Q: The target is an Imm50 family immunity protein from Bacillales: MWHKELKHSEFLTTLYEEVPELSQISIEYVEIKDEGRRISLGFTMPRFADYPPLKWKQSGYNAVFVEADFFDIKEMQISYRNEKLKGTIYMKGTEEQYHHVWISGSVNLNLVAEVGLIQKISGYIDELVSPSN

The starting nanobody, numbered sequentially along its chain, is: QVQLVESGGGLVQAGGSLRLSCAASESLSSILGVGWFRQAPGPEREFVATINLRTGDTYYRNSVKGRFTISRDNAKNTVYLQMNNMKPEDTAVYYCAAWGINLEGGNLLEQYWGQGTQVTVSS

A model of the two together, with the target as the first chain:
Amino acid sequence: MWHKELKHSEFLTTLYEEVPELSQISIEYVEIKDEGRRISLGFTMPRFADYPPLKWKQSGYNAVFVEADFFDIKEMQISYRNEKLKGTIYMKGTEEQYHHVWISGSVNLNLVAEVGLIQKISGYIDELVSPSN
Amino acid sequence: QVQLVESGGGLVQAGGSLRLSCAASESLSSILGVGWFRQAPGPEREFVATINLRTGDTYYRNSVKGRFTISRDNAKNTVYLQMNNMKPEDTAVYYCAAWGINLEGGNLLEQYWGQGTQVTVSS
């Protein structure tokens, strides 16, 4: 399970019966920060929460955004096509206790980091999901 | 909004100790986790330690295990980083970070940062 590689991912388990795999999801951004020492990966979950907080229901939210951050970068490669950023995100531990993260899609990423954690989980309205309301 | 204030930085001799404090503007019971990060001149910014305030679980980067201890005092709404047997490579600005819930802002998990406190280890 990808989320077990990240600190603070237990909060996703409050939203979902089972945390979904990150197959062919929208990638909002991949940011290189702090002169390459921090990589921020922002993405939309493949579906809305099974158990959304009351405030999310009251606000009419229909989508979940997650930002995952990676520190102590050992290596990183990225390429993309000039189109909507989309892909499947994979995460696995290495024998060296690092985290290998890769994306396959219109954006391709290979990233090895010592630490990964979830920085943000937020609800929002994706207007493409609710055009007939 | 959680506001964080670090304190306890300063100058220390190699082999010495310092204790950093991170005071939160809200009760720690409303905060899900706290961590320490550091940024040295020239080297990369790095993770140091975290504590999960719901489970008590702690995690340390390998280079500080056995030397640093993260702990909390719920009565004072404060998280500490006890740094022992300090080395010159521990010299950095240390930042406190908290992860909390801000449902009024629509966030199940949101990150907050302090201003940082300088730690200098002399040989």

A: All structures and outcomes here are computed predictions, not measurements.

Q: The first step is E110Q, in the binder's CDR3 loop. What happens?

A: E110 has no contacts to describe, since the starting design cannot be placed reliably on the target. The substitution is predicted to improve binding, and this variant becomes the template, the best design so far, on which the next step builds. Q110 makes no stable contact, so the contacts do not explain the gain.

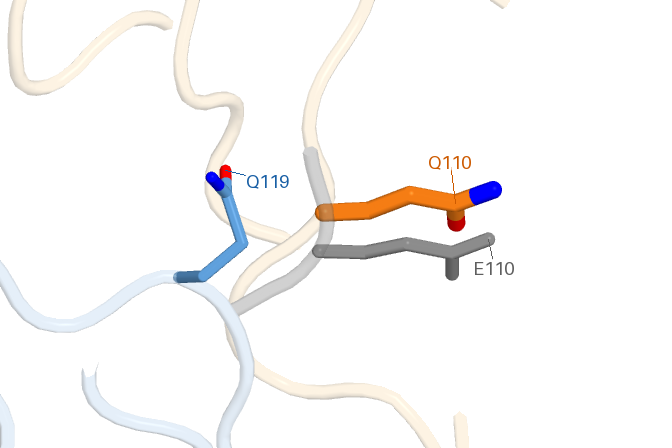
E110Q beside target Q119, with the old side chain gray, the new one orange and the target blue. In every panel, a dashed line is a polar contact in that particular model; the text counts only contacts that most of the models share.

Q: What about L32V in CDR1, together with W99I and G105A in CDR3?

A: L32 rests against target H8 and E10. W99 lies against target H8, L117 and Q119, hydrogen-bonding to the last, and the G105 backbone bonds to target W56. The trio is predicted to be strongly deleterious, leaving no reliable binding mode. Smaller side chains may leave gaps around target H8, but no single substitution can be blamed.

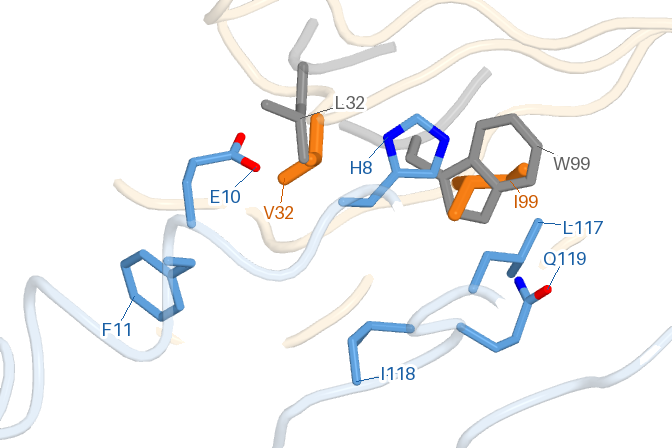
W99I and L32V with target H8, E10, L117 and Q119.

Q: And L103A, in CDR3?

A: L103 only grazes target K55. Alanine is expected to hurt badly, and the binder's placement becomes uncertain. So faint a contact does not account for this.

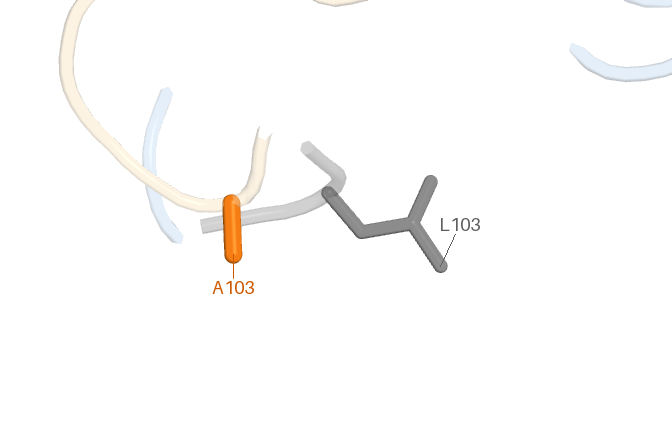
L103A, with no target residue near enough to draw.

Q: What does L109F do in the same loop?

A: L109 sits against target I118 and I121, and its backbone hydrogen-bonds to that of I121, a strand residue. The modelled interface deteriorates sharply, with no dependable arrangement left. Perhaps the rigid ring fits poorly beside the paired backbones.

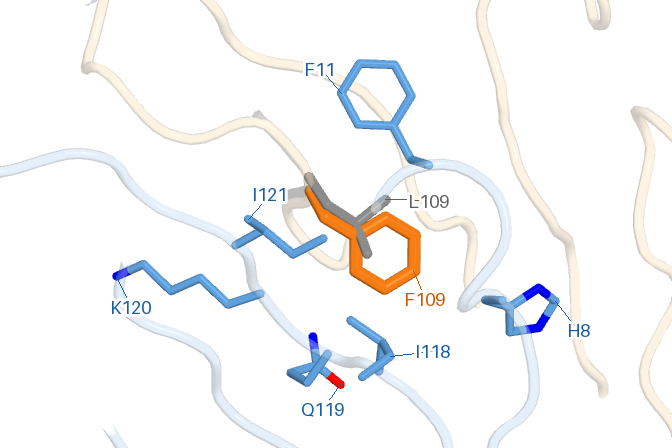
L109F with target H8, F11 and I118 through I121.

Q: How do G100K, G106D and N107V, all in CDR3, fare together?

A: G100 has no lasting contact, G106 shares a backbone hydrogen bond with target G123, and N107 hydrogen-bonds to target S122. The combination is predicted to be beneficial, and all three join E110Q in the template.

D106 keeps the G123 bond and adds a salt bridge to target K55, a backbone bond to target W56, and both a hydrogen bond and packing with target Y61. V107 trades its predecessor's hydrogen bond for packing against target K120 and S122, while K100 finds no steady partner. Aspartate plausibly complements the lysine and tyrosine, and valine suits an extended backbone, but this step cannot separate their effects.

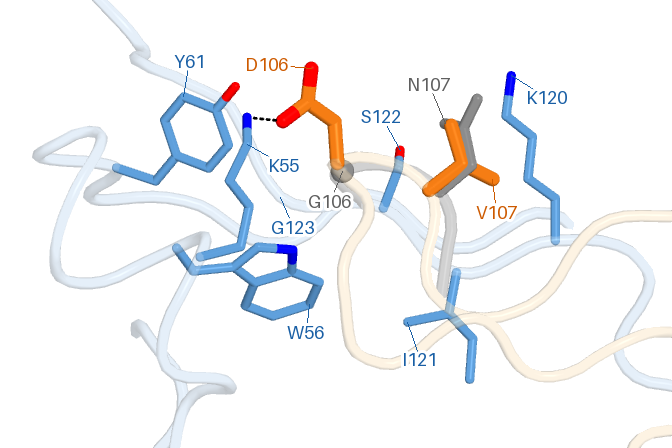
G106D and N107V with target K55, W56, Y61 and K120 through G123.

Q: What does L109F do on this template?

A: L109 still touches target I118 and I121. The substitution is predicted to impair binding. F109 retains those contacts and the backbone bond, and also reaches target H8, Q119 and K120. Touching more residues need not mean fitting better, and the ring may crowd the site.

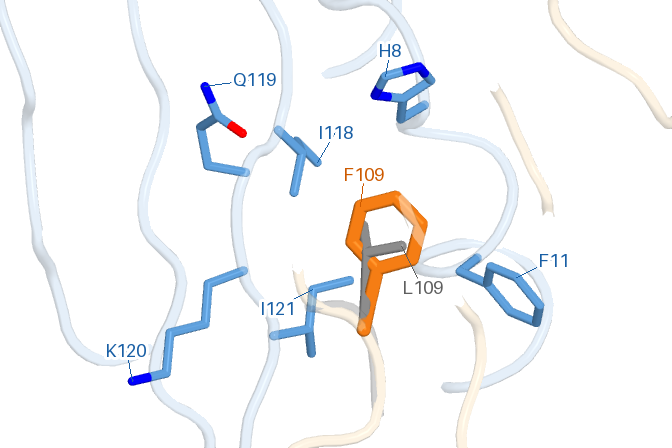
L109F among target H8, F11, I118, Q119, K120 and I121.

Q: Suppose D106G restores the glycine, with K100 and V107 left in place?

A: D106 engages target K55, W56, Y61 and G123. The reversal is expected to hurt. Only the backbone bond to G123 survives, and because the position changes alone, this suggests the aspartate contributes in its own right.

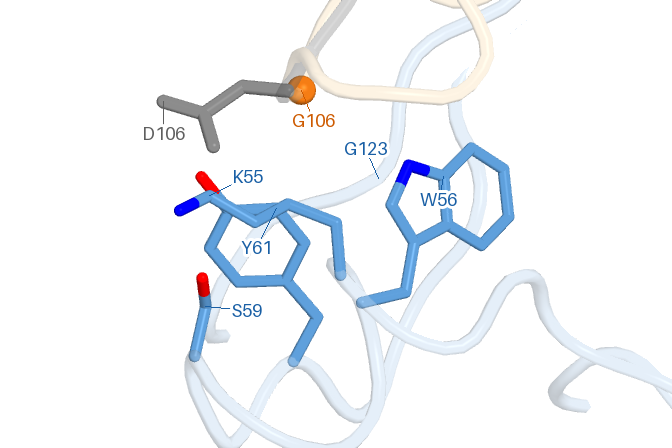
D106G with target K55, W56, Y61 and G123.

Q: What about G33A, in CDR1?

A: G33 just brushes target H8. With alanine, the modelled interface improves, so A33 enters the template. It now packs against that histidine, its methyl group probably filling a small gap.

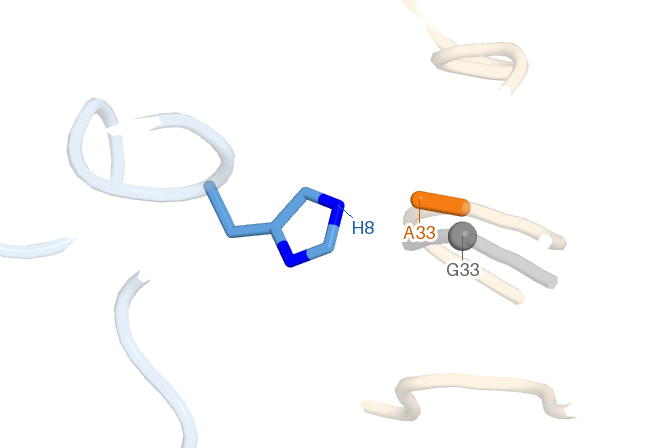
G33A beside target H8.

Q: And L108P, in CDR3?

A: L108 nestles among target L15, P53, W56 and I121, and bonds backbone to backbone with I121. Proline is predicted to impair binding severely. It touches target F11, P53 and W56, but loses L15 and I121, and binder G105 loses its bond to target W56. Proline has no amide hydrogen to donate and restricts the backbone, which likely disrupts pairing with the target strand.

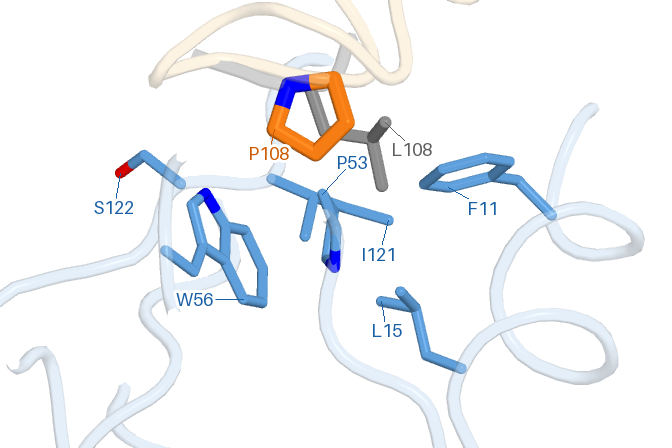
L108P with target F11, L15, P53, W56 and I121.

Q: With A33 present, how does L109F fare?

A: The leucine has the same target partners, I118 and I121. Its replacement is again predicted to be deleterious. F109 holds the backbone bond and adds target H8 and Q119, so the trouble may be shape rather than a missing contact.

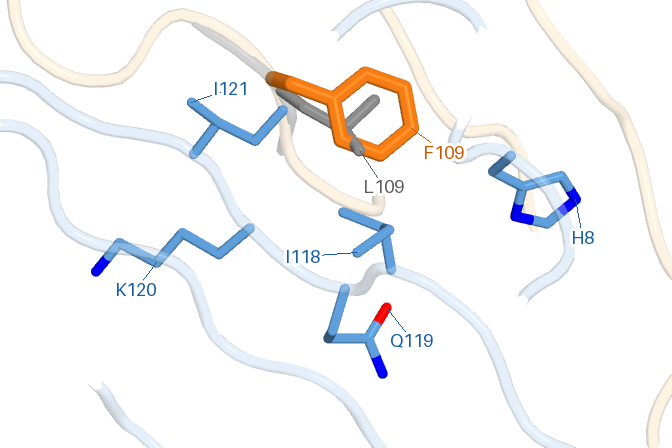
L109F with target H8 and I118 through I121.

Q: What if A33R, D106W and L109Y come together?

A: On the target, A33 meets H8, D106 meets K55, W56, Y61 and G123, and L109 meets I118 and I121. The modelled interface deteriorates greatly, and the binder can no longer be placed with confidence. Each substitution adds bulk at a contact, and one removes a negative charge near target K55, but their shares in the loss are unknown.

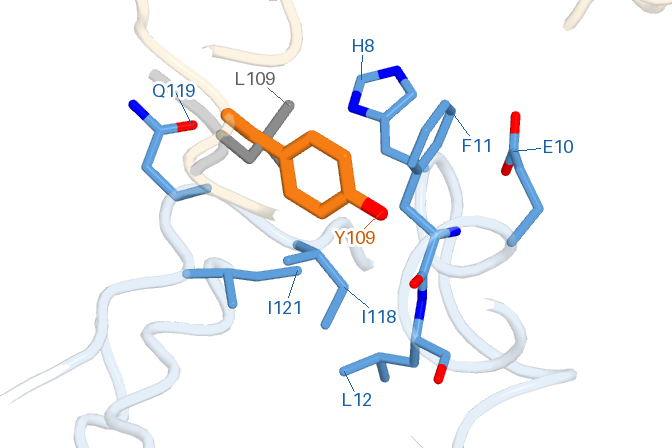
L109Y laid onto the template's pose, with target residues including H8, F11, I118 and I121.

Q: And D106G on the template carrying A33?

A: D106 starts with those same four target partners. Glycine is predicted to impair binding here too. It keeps the backbone bonds to target W56 and G123 but loses K55 and Y61, while binder L32 slips off target H8. Both reversals lose K55 and Y61, pointing to those interactions as the aspartate's likely advantage.

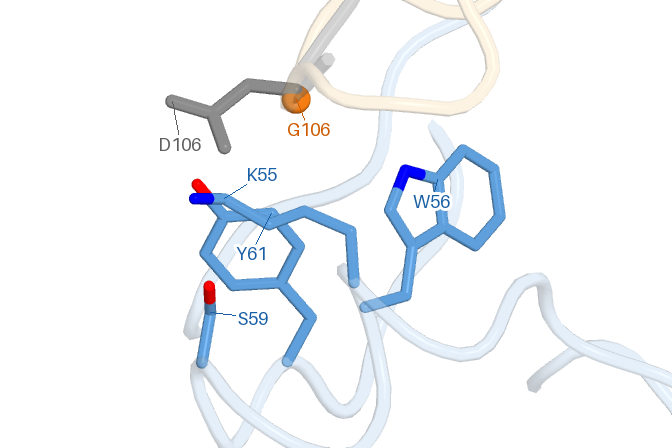
D106G with target K55, W56, S59 and Y61.

Q: What does T55S do in CDR2?

A: T55 has no consistent partner on the target. The change is predicted to be neutral, and the template keeps threonine. Serine has no partner either, so the missing methyl group seems to matter little here.

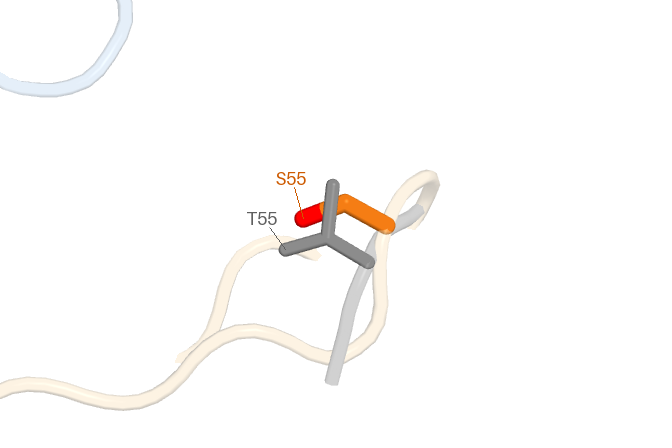
T55S, with no target residue near enough to draw.

Q: How about L32V alone?

A: In this template, L32 leans on target H8. Valine is expected to hurt. It touches target F11 instead, perhaps because the shorter side chain cannot maintain the contact with the histidine.

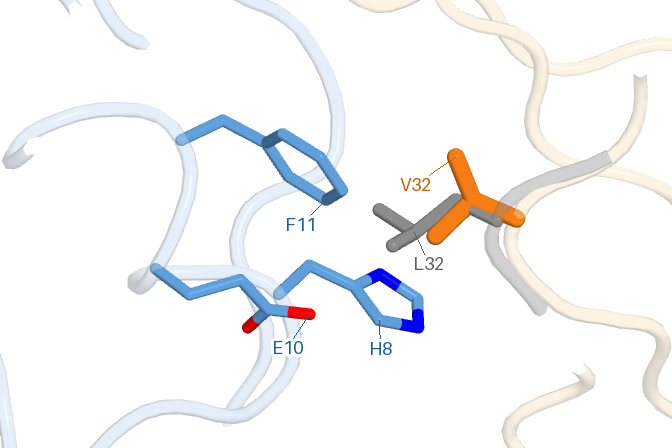
L32V with target H8, E10 and F11.

Q: What comes of L108T, L109F and Q111T together in CDR3?

A: L108 contacts target L15, P53, W56 and I121, L109 contacts target I118 and I121, and both bond to the I121 backbone. Q111 lies against target Q119 and hydrogen-bonds to it. This set is predicted to be highly deleterious, with no trustworthy pose. L109F is already unfavorable alone, and a small polar residue in the hydrophobic site of L108 may add to the harm, though neither threonine is tested separately.

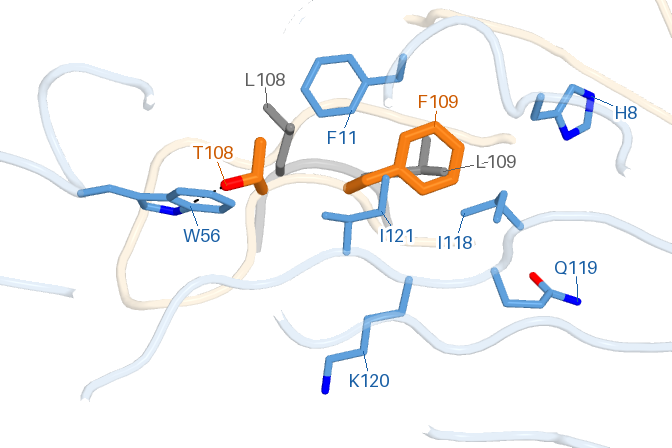
L109F and L108T with target H8, F11, W56 and I118 through I121.

Q: And G105D, in CDR3?

A: The G105 backbone hydrogen-bonds to target W56. Aspartate is expected to help, and is carried into the template. D105 lacks that bond and only skims target K55 and W56. Elsewhere, binder T55 now packs against target E10, and binder K65 hydrogen-bonds to target Q97. Attraction to K55 or a small shift of the binder might be responsible, but the local contacts offer little explanation.

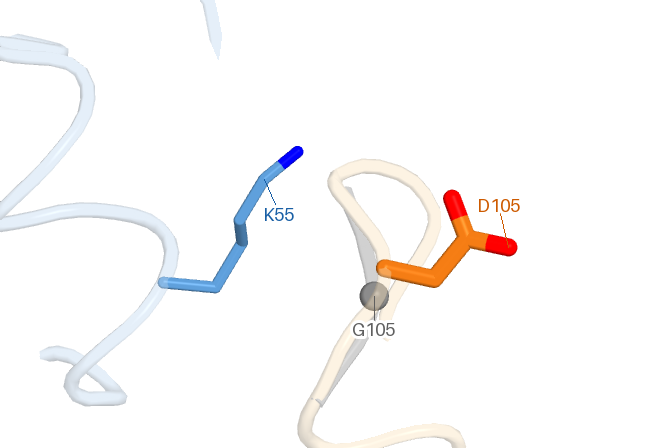
G105D beside target K55.

Q: What does L108P do with D105 in place?

A: L108 now touches target F11, L15, P53 and W56, and still bonds to the target's I121 backbone. With proline, the modelled interface deteriorates. Only the F11 and W56 contacts remain, again suggesting disrupted strand pairing. Binder L103 and L109 pick up target F11, while binder L32 loses it, and binder E44 gives up its packing and salt bridge with target R37.

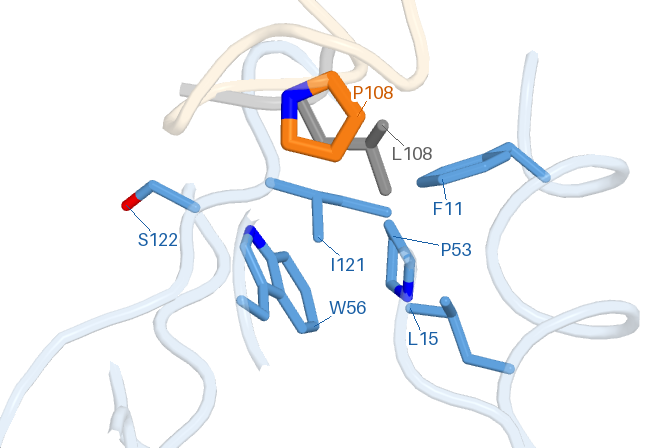
L108P among target F11, L15, P53, W56 and I121.

Q: What about R54L, in CDR2?

A: R54 lies against target F11. Leucine is predicted to be deleterious. It makes no steady contact, and binder L32, T55 and K65 lose target F11, E10 and Q97, respectively. Arginine's length may let it reach an aromatic ring that leucine cannot.

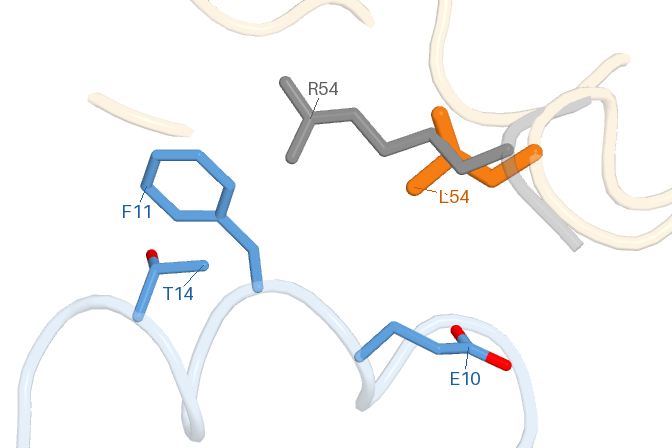
R54L with target E10, F11 and T14.

Q: Which design is best overall?

A: It carries G33A, G100K, G105D, G106D, N107V and E110Q. Together these are predicted to improve binding greatly over the start, and the interface is modelled with confidence. Its sequence is: QVQLVESGGGLVQAGGSLRLSCAASESLSSILAVGWFRQAPGPEREFVATINLRTGDTYYRNSVKGRFTISRDNAKNTVYLQMNNMKPEDTAVYYCAAWKINLEDDVLLQQYWGQGTQVTVSS

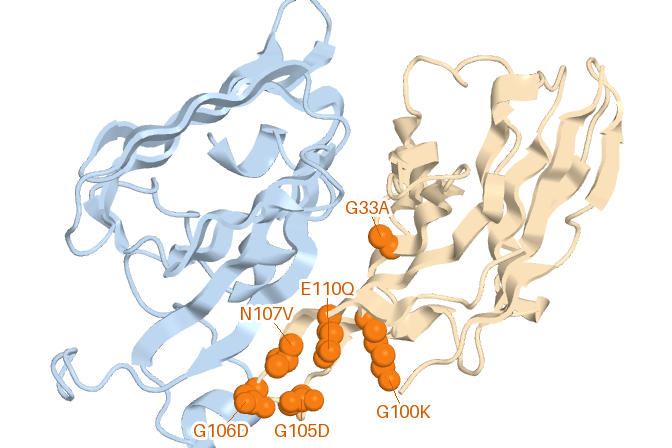
The final complex, with the target pale blue, the binder pale orange and side chains that differ from the start as orange spheres.

Q: What does this target want from a binder?

A: The predictions favor a CDR3 that pairs with the target strand, with backbone bonds from binder D106 to target G123 and from binder L108 and L109 to target I121. Leucine suits both positions, with L108 filling the patch formed by target F11, L15, P53 and W56. Aspartate is favored at binder positions 105 and 106, near target K55, although in the final model D106 packs against target Y61 without its earlier salt bridge.

Around target H8 and F11, the preference is for binder L32, a small A33 and a long R54. Binder W99 and Q111 hydrogen-bond to target Q119, and binder V107 lies along the strand, but these change only in combinations. The framework adds untested contacts: aromatic F37 and F47 against target F71, and salt bridges from E44 to target R37 and from R61 to target D72 and E114.

In the binder, the predictions argue against proline at 108, phenylalanine at 109, glycine at 106, valine at 32 and leucine at 54. They also disfavor trimming L103 to alanine, however little that leucine seems to touch.